Edits to a nanobody against a Phytophthora parasitica protein

The site posed a problem of mixed chemistry: a binder had to cover valine and leucine side chains while accommodating the charged and polar groups around them, which are costly to bury without partners. It spanned helices, a short strand and loops of the DNA primase/nucleoside triphosphatase C-terminal domain-containing protein from Phytophthora parasitica. All structures and outcomes here were computed by a predictive model, and real binding may differ.

Target sequence, possibly one domain of the protein: MTTASNEGIVNYVNELKESGLNGIVHTESQGQYRVERDIMYQHYQRWCETAGEVPDKRSKFCEKLSKLDKRITFKRYKESGATPYGFFFPIDFNQV

Starting nanobody: DVQLVESGGGLVQAGGSLGLSCAASGTISSINIVGWYRQAPGKQREMVATSFSTGDTDYADSAKGRFTISRDNAKNTVYLQMNSLKPEDTAVYYCNYLILDSNNRYRFYWGQGTQVTVSS

Structure prediction before any mutation:
Amino acid sequence: MTTASNEGIVNYVNELKESGLNGIVHTESQGQYRVERDIMYQHYQRWCETAGEVPDKRSKFCEKLSKLDKRITFKRYKESGATPYGFFFPIDFNQV
Amino acid sequence: DVQLVESGGGLVQAGGSLGLSCAASGTISSINIVGWYRQAPGKQREMVATSFSTGDTDYADSAKGRFTISRDNAKNTVYLQMNSLKPEDTAVYYCNYLILDSNNRYRFYWGQGTQVTVSS
Repeated sequence: MTTASNEGIVNYVNELKESGLNGIVHTESQGQYRVERDIMYQHYQRWCETAGEVPDKRSKFCEKLSKLDKRITFKRYKESGATPYGFFFPIDFNQV
Repeated sequence: DVQLVESGGGLVQAGGSLGLSCAASGTISSINIVGWYRQAPGKQREMVATSFSTGDTDYADSAKGRFTISRDNAKNTVYLQMNSLKPEDTAVYYCNYLILDSNNRYRFYWGQGTQVTVSS
């Protein structure tokens, strides 16, 4: 078993660029797609199991994902009196 | 294609310093992450330092305070300044570039490695 590295999360982002957010619960908001933090992390974890990758812990995943691709942002948003965290993607994230 | 050329390795006494560099050449559209990894005999390759396109850096605990990664995007070159070297730092050091290709996919490139040997 290898030590966690950037390769796993990079491969995950490449898969997102290929498949888009199909199969991930998301909301279109203000011209972007938004995925709630724990939904995103759970999808990443399931992907890692299938791909044979060792997942980063949630805090490290959230840190790395937003640093990996400048078009992905990680921030709080307002929803029904709460301010959850989410990942925001441009609508054309899986386009050239 | 992309070619990486590492330099700066060698033999140094404990407590000394070395500067490594890694220049990328070839067809380069966009460099996102650059980093240094090392592999000592009988051990797994480990991350030493990472520089993100945002300007943020990340270091292994064993390197913090002693090693500094820097990059010159105009020259497509990444550097690793290693100070206060210890025999435990003896390893082959590899540079790693993450480049966004024309199909909007990230692709890894690795150097061939440069030997760093720290004598006690």

Numbering ran sequentially along each chain, without an antibody scheme. Of the nanobody's three binding loops, CDR1 initially met target Leu68, CDR2 paired with target Lys60 and Lys67, and CDR3 covered the target helix around Val10 and Lys17. Each variant was made from and compared with the current lead, the best design up to that point.

1. Asn32Tyr with Asn104Gly gave a predicted loss. Binder Asn32 had hydrogen-bonded to the backbone of target Leu68, and binder Asn104 to target Lys17 and the Gln95 backbone. Removing the amides may have cost these bonds, but the variant could not be placed reliably, and neither edit could be singled out.

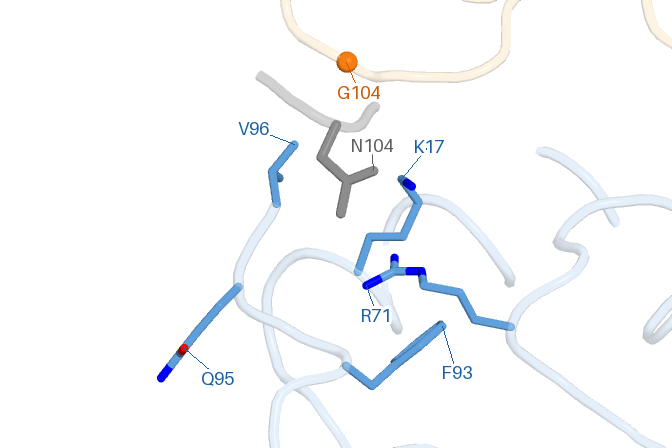
Asn104Gly near target Lys17, Gln95 and Val96, with the old side chain in gray, the new residue in orange and target residues in blue. Here and below, any dashes link polar atoms that lie close in one sampled model; the text goes by what most predictions agree on, which may be fewer bonds.

2. Ile33Thr was expected to hurt. In CDR1, isoleucine had rested against target Leu68. The variant's binding position was uncertain, but a smaller, more polar threonine was plausibly a poorer neighbor for leucine.

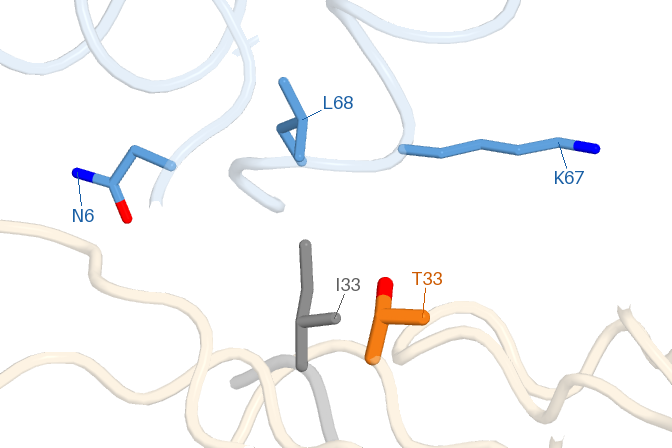
Ile33Thr with target Asn6, Lys67 and Leu68.

3. Asp58Tyr, Arg107Val and Phe108Gln produced a large predicted gain and were carried forward. The binder shifted, and its position 58 traded a salt bridge with target Lys60 for a hydrogen bond to Glu63 and packing against Lys67. Binder Val107 only grazed the target, where arginine had made no steady contact. Binder Gln108 kept phenylalanine's contacts with target Glu7 and Val10, added hydrogen bonds to Glu7, and bonded through its backbone to Ser5 and Asn6. An amide, able to donate and accept hydrogen bonds, may have suited this polar stretch, although the three edits shared the credit. Elsewhere, binder Leu4 reached target Thr2, and binder Asp56 switched from target Lys67 to Lys70.

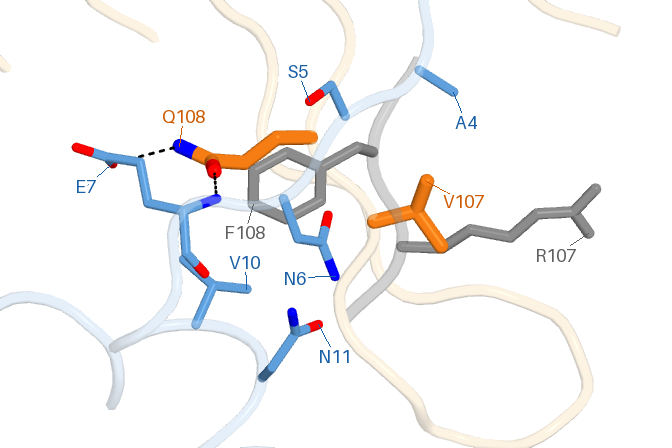
Phe108Gln and Arg107Val with target Ala4, Ser5, Asn6, Glu7 and Val10.

4. Leu100Phe caused a large predicted loss. This CDR3 leucine had only brushed target Lys17, and the variant had no dependable pose. The ring may have crowded the loop, but so faint a contact did not explain the result.

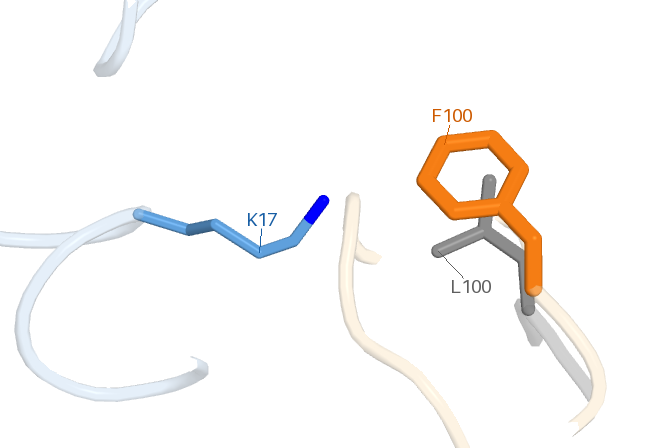
Leu100Phe near target Lys17, with the variant laid onto the earlier design's pose.

5. Thr54Asp and Ile99Leu were expected to help, and both entered the current lead. In CDR2, threonine had scarcely reached target Lys70, whereas aspartate lay against it and formed a salt bridge. Binder position 99 made no steady target contact before or after. Charge pairing was thus the likelier cause, though it was not tested separately.

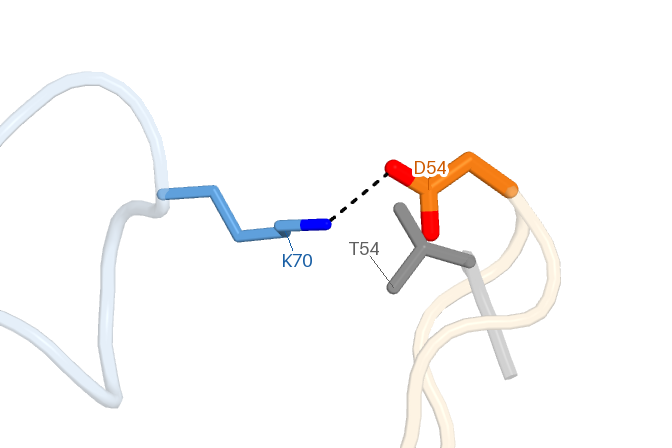
Thr54Asp beside target Lys70.

6. Combining Ile33Thr, Phe52Glu and Gln108Met led to a predicted loss. Binder Thr33 lost touch with target Leu68, and binder Glu52 lay against target Lys70, as phenylalanine had, without forming a salt bridge. Binder Met108 preserved the packing and its own backbone bonds but lacked glutamine's hydrogen bonds to target Glu7. Any of the edits could have contributed, and Ile33Thr had already been unfavorable alone.

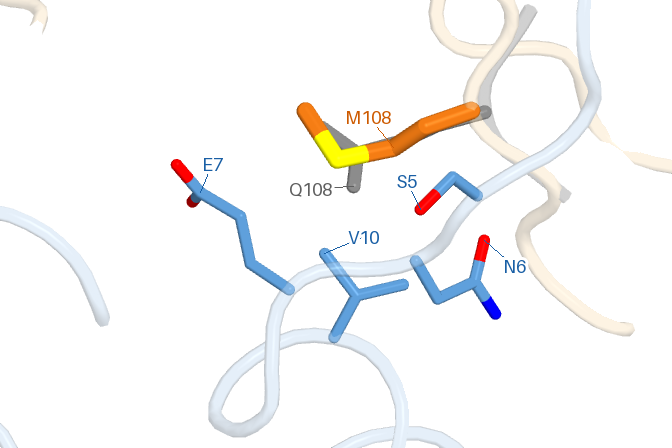
Gln108Met with target Ser5, Asn6, Glu7 and Val10.

7. Tyr109Arg was expected to hurt. The CDR3 tyrosine had covered target Thr2 and Ala4, while arginine retained only Ala4. Backbone hydrogen bonds also disappeared from binder Leu4 to target Thr2 and from binder Gln108 to target Ser5, suggesting that the ring helped hold the target's N-terminal segment in place.

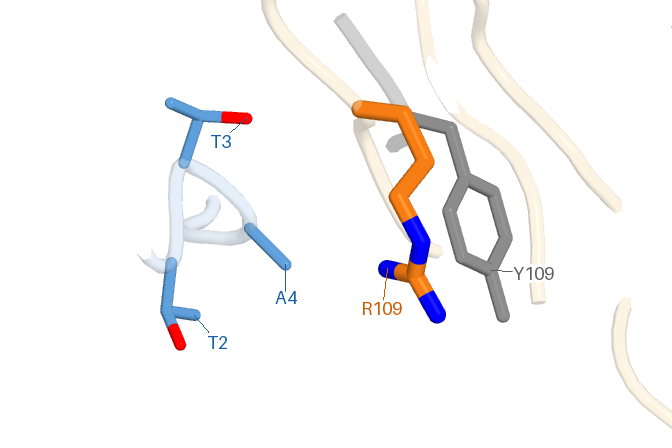
Tyr109Arg with target Thr2, Thr3 and Ala4.

8. Tyr58Phe, Leu98Pro and Tyr106Thr brought a large predicted loss. The edits removed the binder hydroxyl that had bonded to target Glu63, a leucine against target Val10, and a ring spanning target Val13, Lys17 and Asp69. Proline may also have distorted the CDR3 backbone. No reliable complex emerged, and these effects could not be separated.

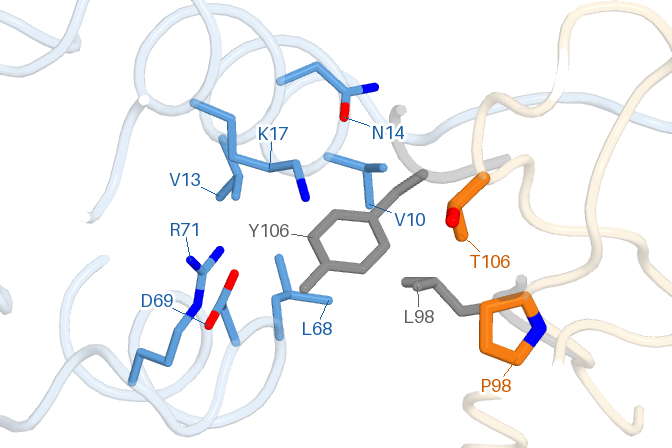
Tyr106Thr and Leu98Pro, laid onto the earlier design's pose, with target Val10, Val13, Lys17 and Asp69.

9. Phe52His yielded a predicted gain and was kept. The CDR2 phenylalanine had leaned on target Lys70, whereas histidine sat against target Lys67 and hydrogen-bonded to its backbone. Bonds also formed from binder Asn32 to the target Leu68 backbone and from binder Tyr58 to target Lys70. Histidine probably fitted because it offered a flat ring with polar nitrogens.

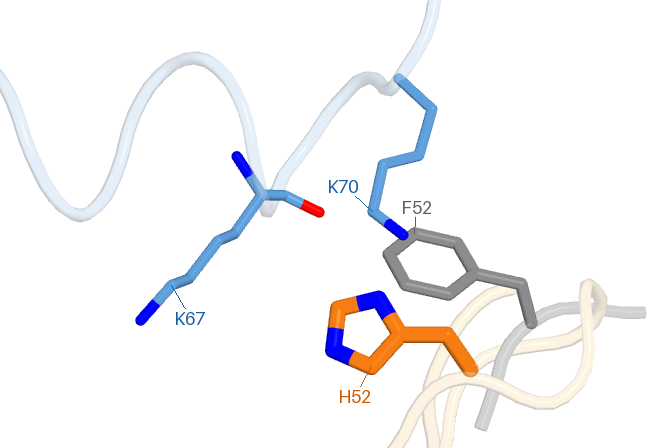
Phe52His with target Lys67 and Lys70.

10. Tyr109Ser was expected to hurt greatly. Serine barely reached target Thr2 and Ala4, and neighboring binder Gln108 lost its hydrogen bonds to target Ser5 and Glu7. As with arginine, the damage spread beyond the edited position, consistent with tyrosine's bulk supporting the adjacent bonds.

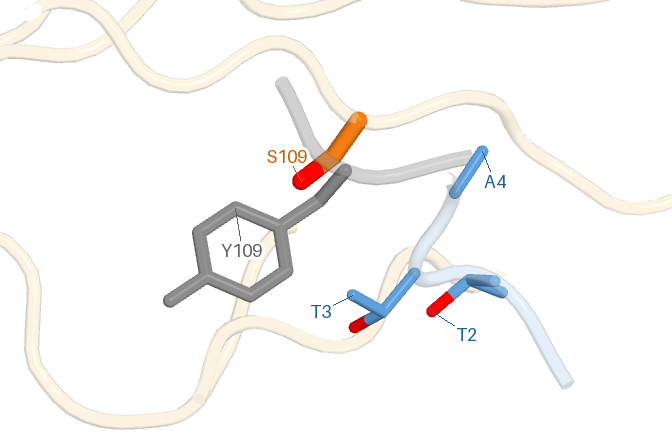
Tyr109Ser with target Thr2, Thr3 and Ala4.

11. For Leu99Ala, Tyr106Trp and Gln108Phe, the predicted loss was large. Binder Leu99 had made no steady target contact, but binder Tyr106 and Gln108 had hydrogen-bonded to target Asp69 and Glu7, respectively. Bulkier, less polar replacements may have disrupted both sites, though the variant's placement was too uncertain to tell.

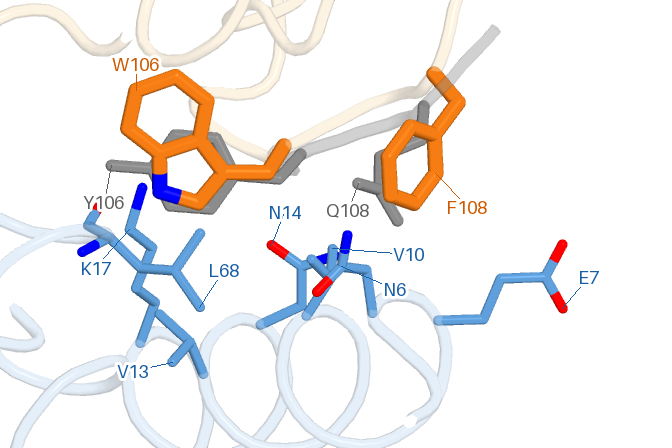
Tyr106Trp and Gln108Phe with target Glu7, Val10, Val13 and Lys17.

12. Asp54Glu with Tyr109Ile resulted in a large predicted loss. Glutamate kept the charge that had paired with target Lys70 but lengthened its reach, while isoleucine put a branched chain where a flat ring had covered target Thr2 and Ala4. Either change of shape could have mattered, and there was no trustworthy pose to inspect.

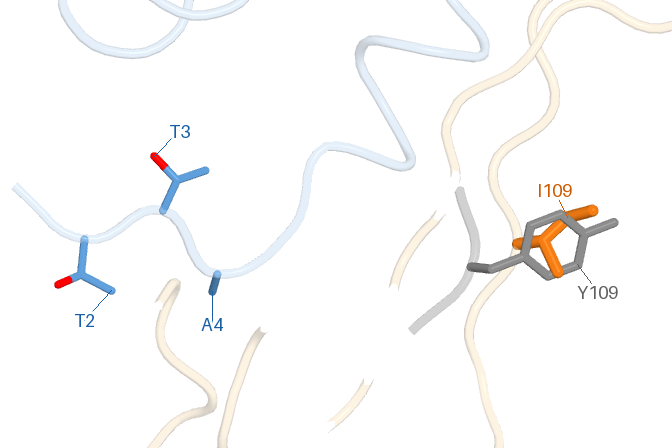
Tyr109Ile with target Thr2, Thr3 and Ala4.

13. His52Phe and Tyr106Trp were expected to hurt substantially. Binder Phe52 gave up the bond to the target Lys67 backbone, reversing an earlier gain. Binder Trp106 kept its backbone bonds but engaged target Val10 and the Leu68 backbone in place of Val13, Lys17 and Asp69. The larger ring apparently did not fit tyrosine's position, although its share of the loss was unresolved.

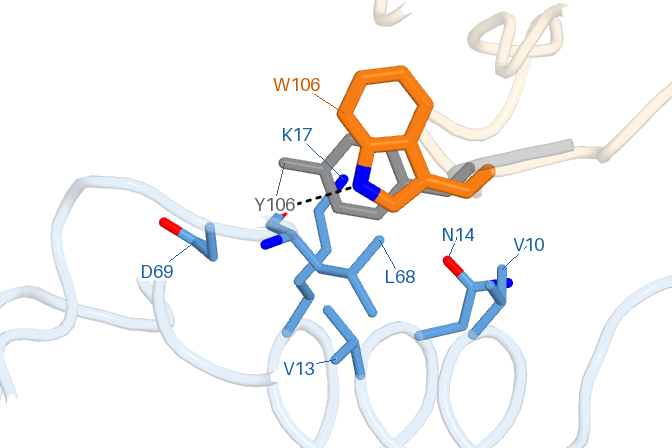
Tyr106Trp with target Val10, Val13, Lys17, Leu68 and Asp69.

14. Restoring starting residues through His52Phe and Tyr58Asp gave a large predicted loss. The bond to the target Lys67 backbone again vanished. Binder Asp58 lost tyrosine's contacts with target Lys67 and Lys70 and sat near target Glu63, where like charges probably repelled. The binder also shifted, separating its Leu4 from target Thr2.

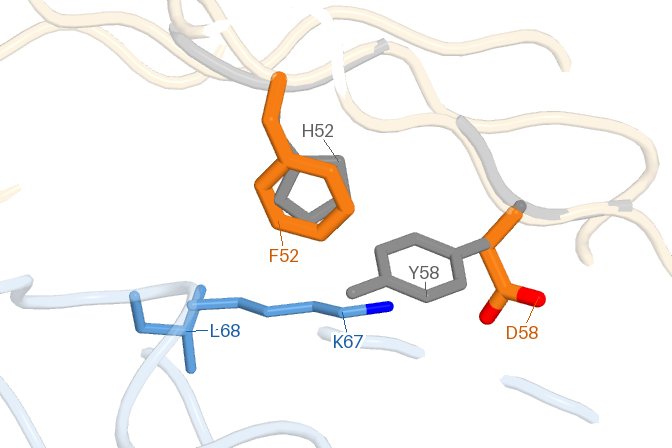
Tyr58Asp and His52Phe near target Lys67 and Leu68, with the old binder laid onto the new pose.

15. Tyr58Phe, Leu100Asn and Tyr106Phe were together expected to hurt. Both binder rings retained packing, but without hydroxyls, position 58 lost its hydrogen bond to target Lys70 and position 106 its bond to target Asp69. Binder Asn100, like leucine, only skimmed target Lys17. The contacts pointed to the missing hydroxyls without isolating either.

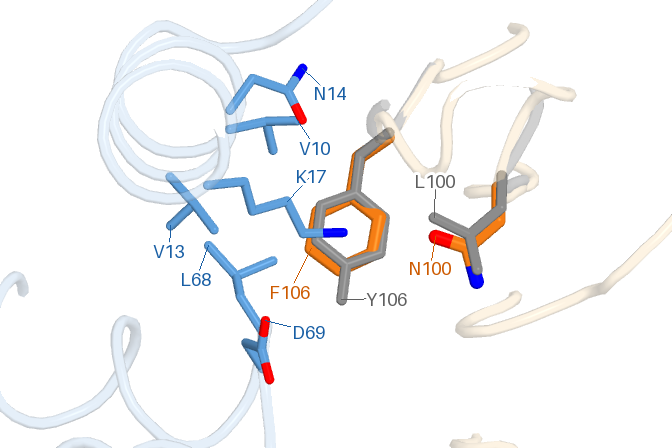
Tyr106Phe and Leu100Asn with target Val10, Val13, Lys17 and Asp69.

16. Gln108Ile with Tyr109Arg incurred a large predicted loss. Binder Ile108 still touched target Glu7 and Val10 but made none of glutamine's hydrogen bonds, and binder Arg109 had no steady target contact. The binder moved and released target Thr2. Since Tyr109Arg alone had cost less in an earlier lead, isoleucine may have further disturbed the backbone pairing.

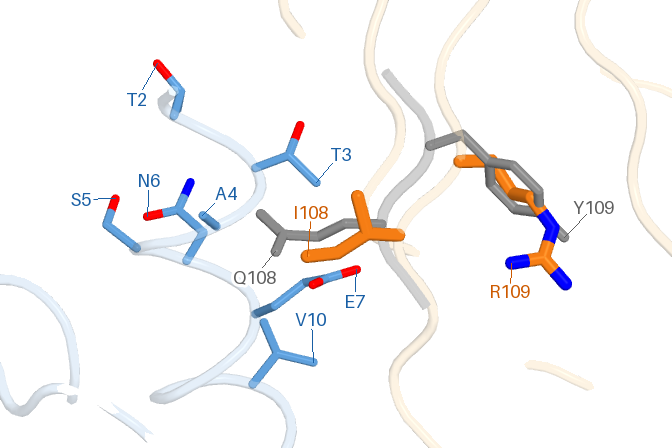
Gln108Ile and Tyr109Arg with target Thr2 through Glu7 and Val10.

17. Asn32Asp, Tyr58Glu and Gln108Tyr were expected to hurt markedly. Binder Asp32 lost the bond to the target Leu68 backbone, perhaps because its side chain lacked a hydrogen-bond donor. Binder Glu58 formed a salt bridge with target Lys67 but lost Lys70 and approached the like-charged Glu63. Binder Tyr108 kept its backbone bonds while losing target Glu7. The new salt bridge evidently did not offset the combined costs.

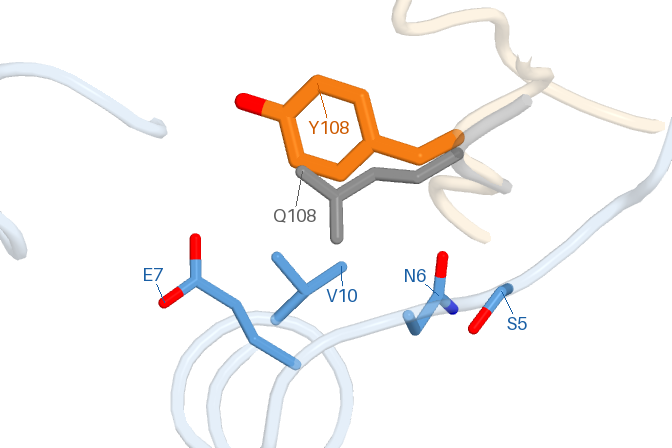
Gln108Tyr with target Ser5, Asn6, Glu7 and Val10.

The best design overall was variant 9, carrying Phe52His, Thr54Asp, Asp58Tyr, Ile99Leu, Arg107Val and Phe108Gln. It showed a large predicted gain over the start, with a confidently modelled interface.

Final sequence: DVQLVESGGGLVQAGGSLGLSCAASGTISSINIVGWYRQAPGKQREMVATSHSDGDTYYADSAKGRFTISRDNAKNTVYLQMNSLKPEDTAVYYCNYLLLDSNNRYVQYWGQGTQVTVSS

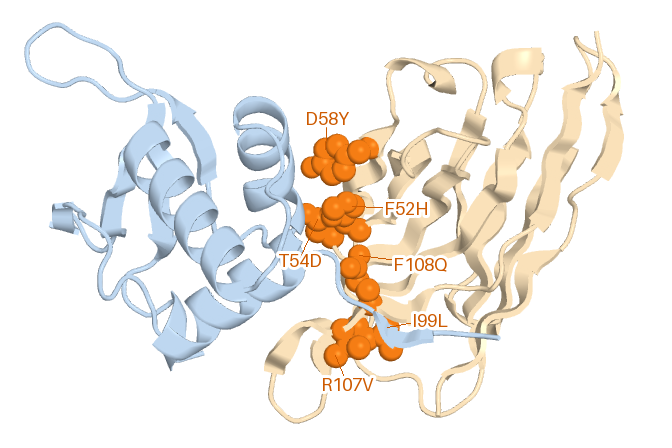
The whole final complex, with the target pale blue, the binder pale orange and side chains that differ from the start as orange spheres.

Along the target's N-terminal segment, the predictions favored backbone pairing supported by an amide at binder position 108 and a tyrosine ring at 109, flanked by framework residues Leu4, Trp110 and Gln112. At the center, they favored binder Tyr106, covering target Val13 and Lys17 and bonding to Asp69. Hydrophobic binder Ile33 and Leu98 lay against target Leu68, whose backbone bonded to binder Asn32. Around target Lys67 and Lys70, the preferred design offered polar rings, His52 and Tyr58, and carboxylates, Asp54 and Asp56.

Single edits argued against phenylalanine at binder position 100, threonine at 33, and serine or arginine at 109. Combined edits argued, less directly, against an acid at binder position 58, removing the hydroxyls at 58 and 106, enlarging 106, or replacing the amides at 32 and 108. Overall, the predictions favored side chains that both packed against this target and supplied partners for its polar groups.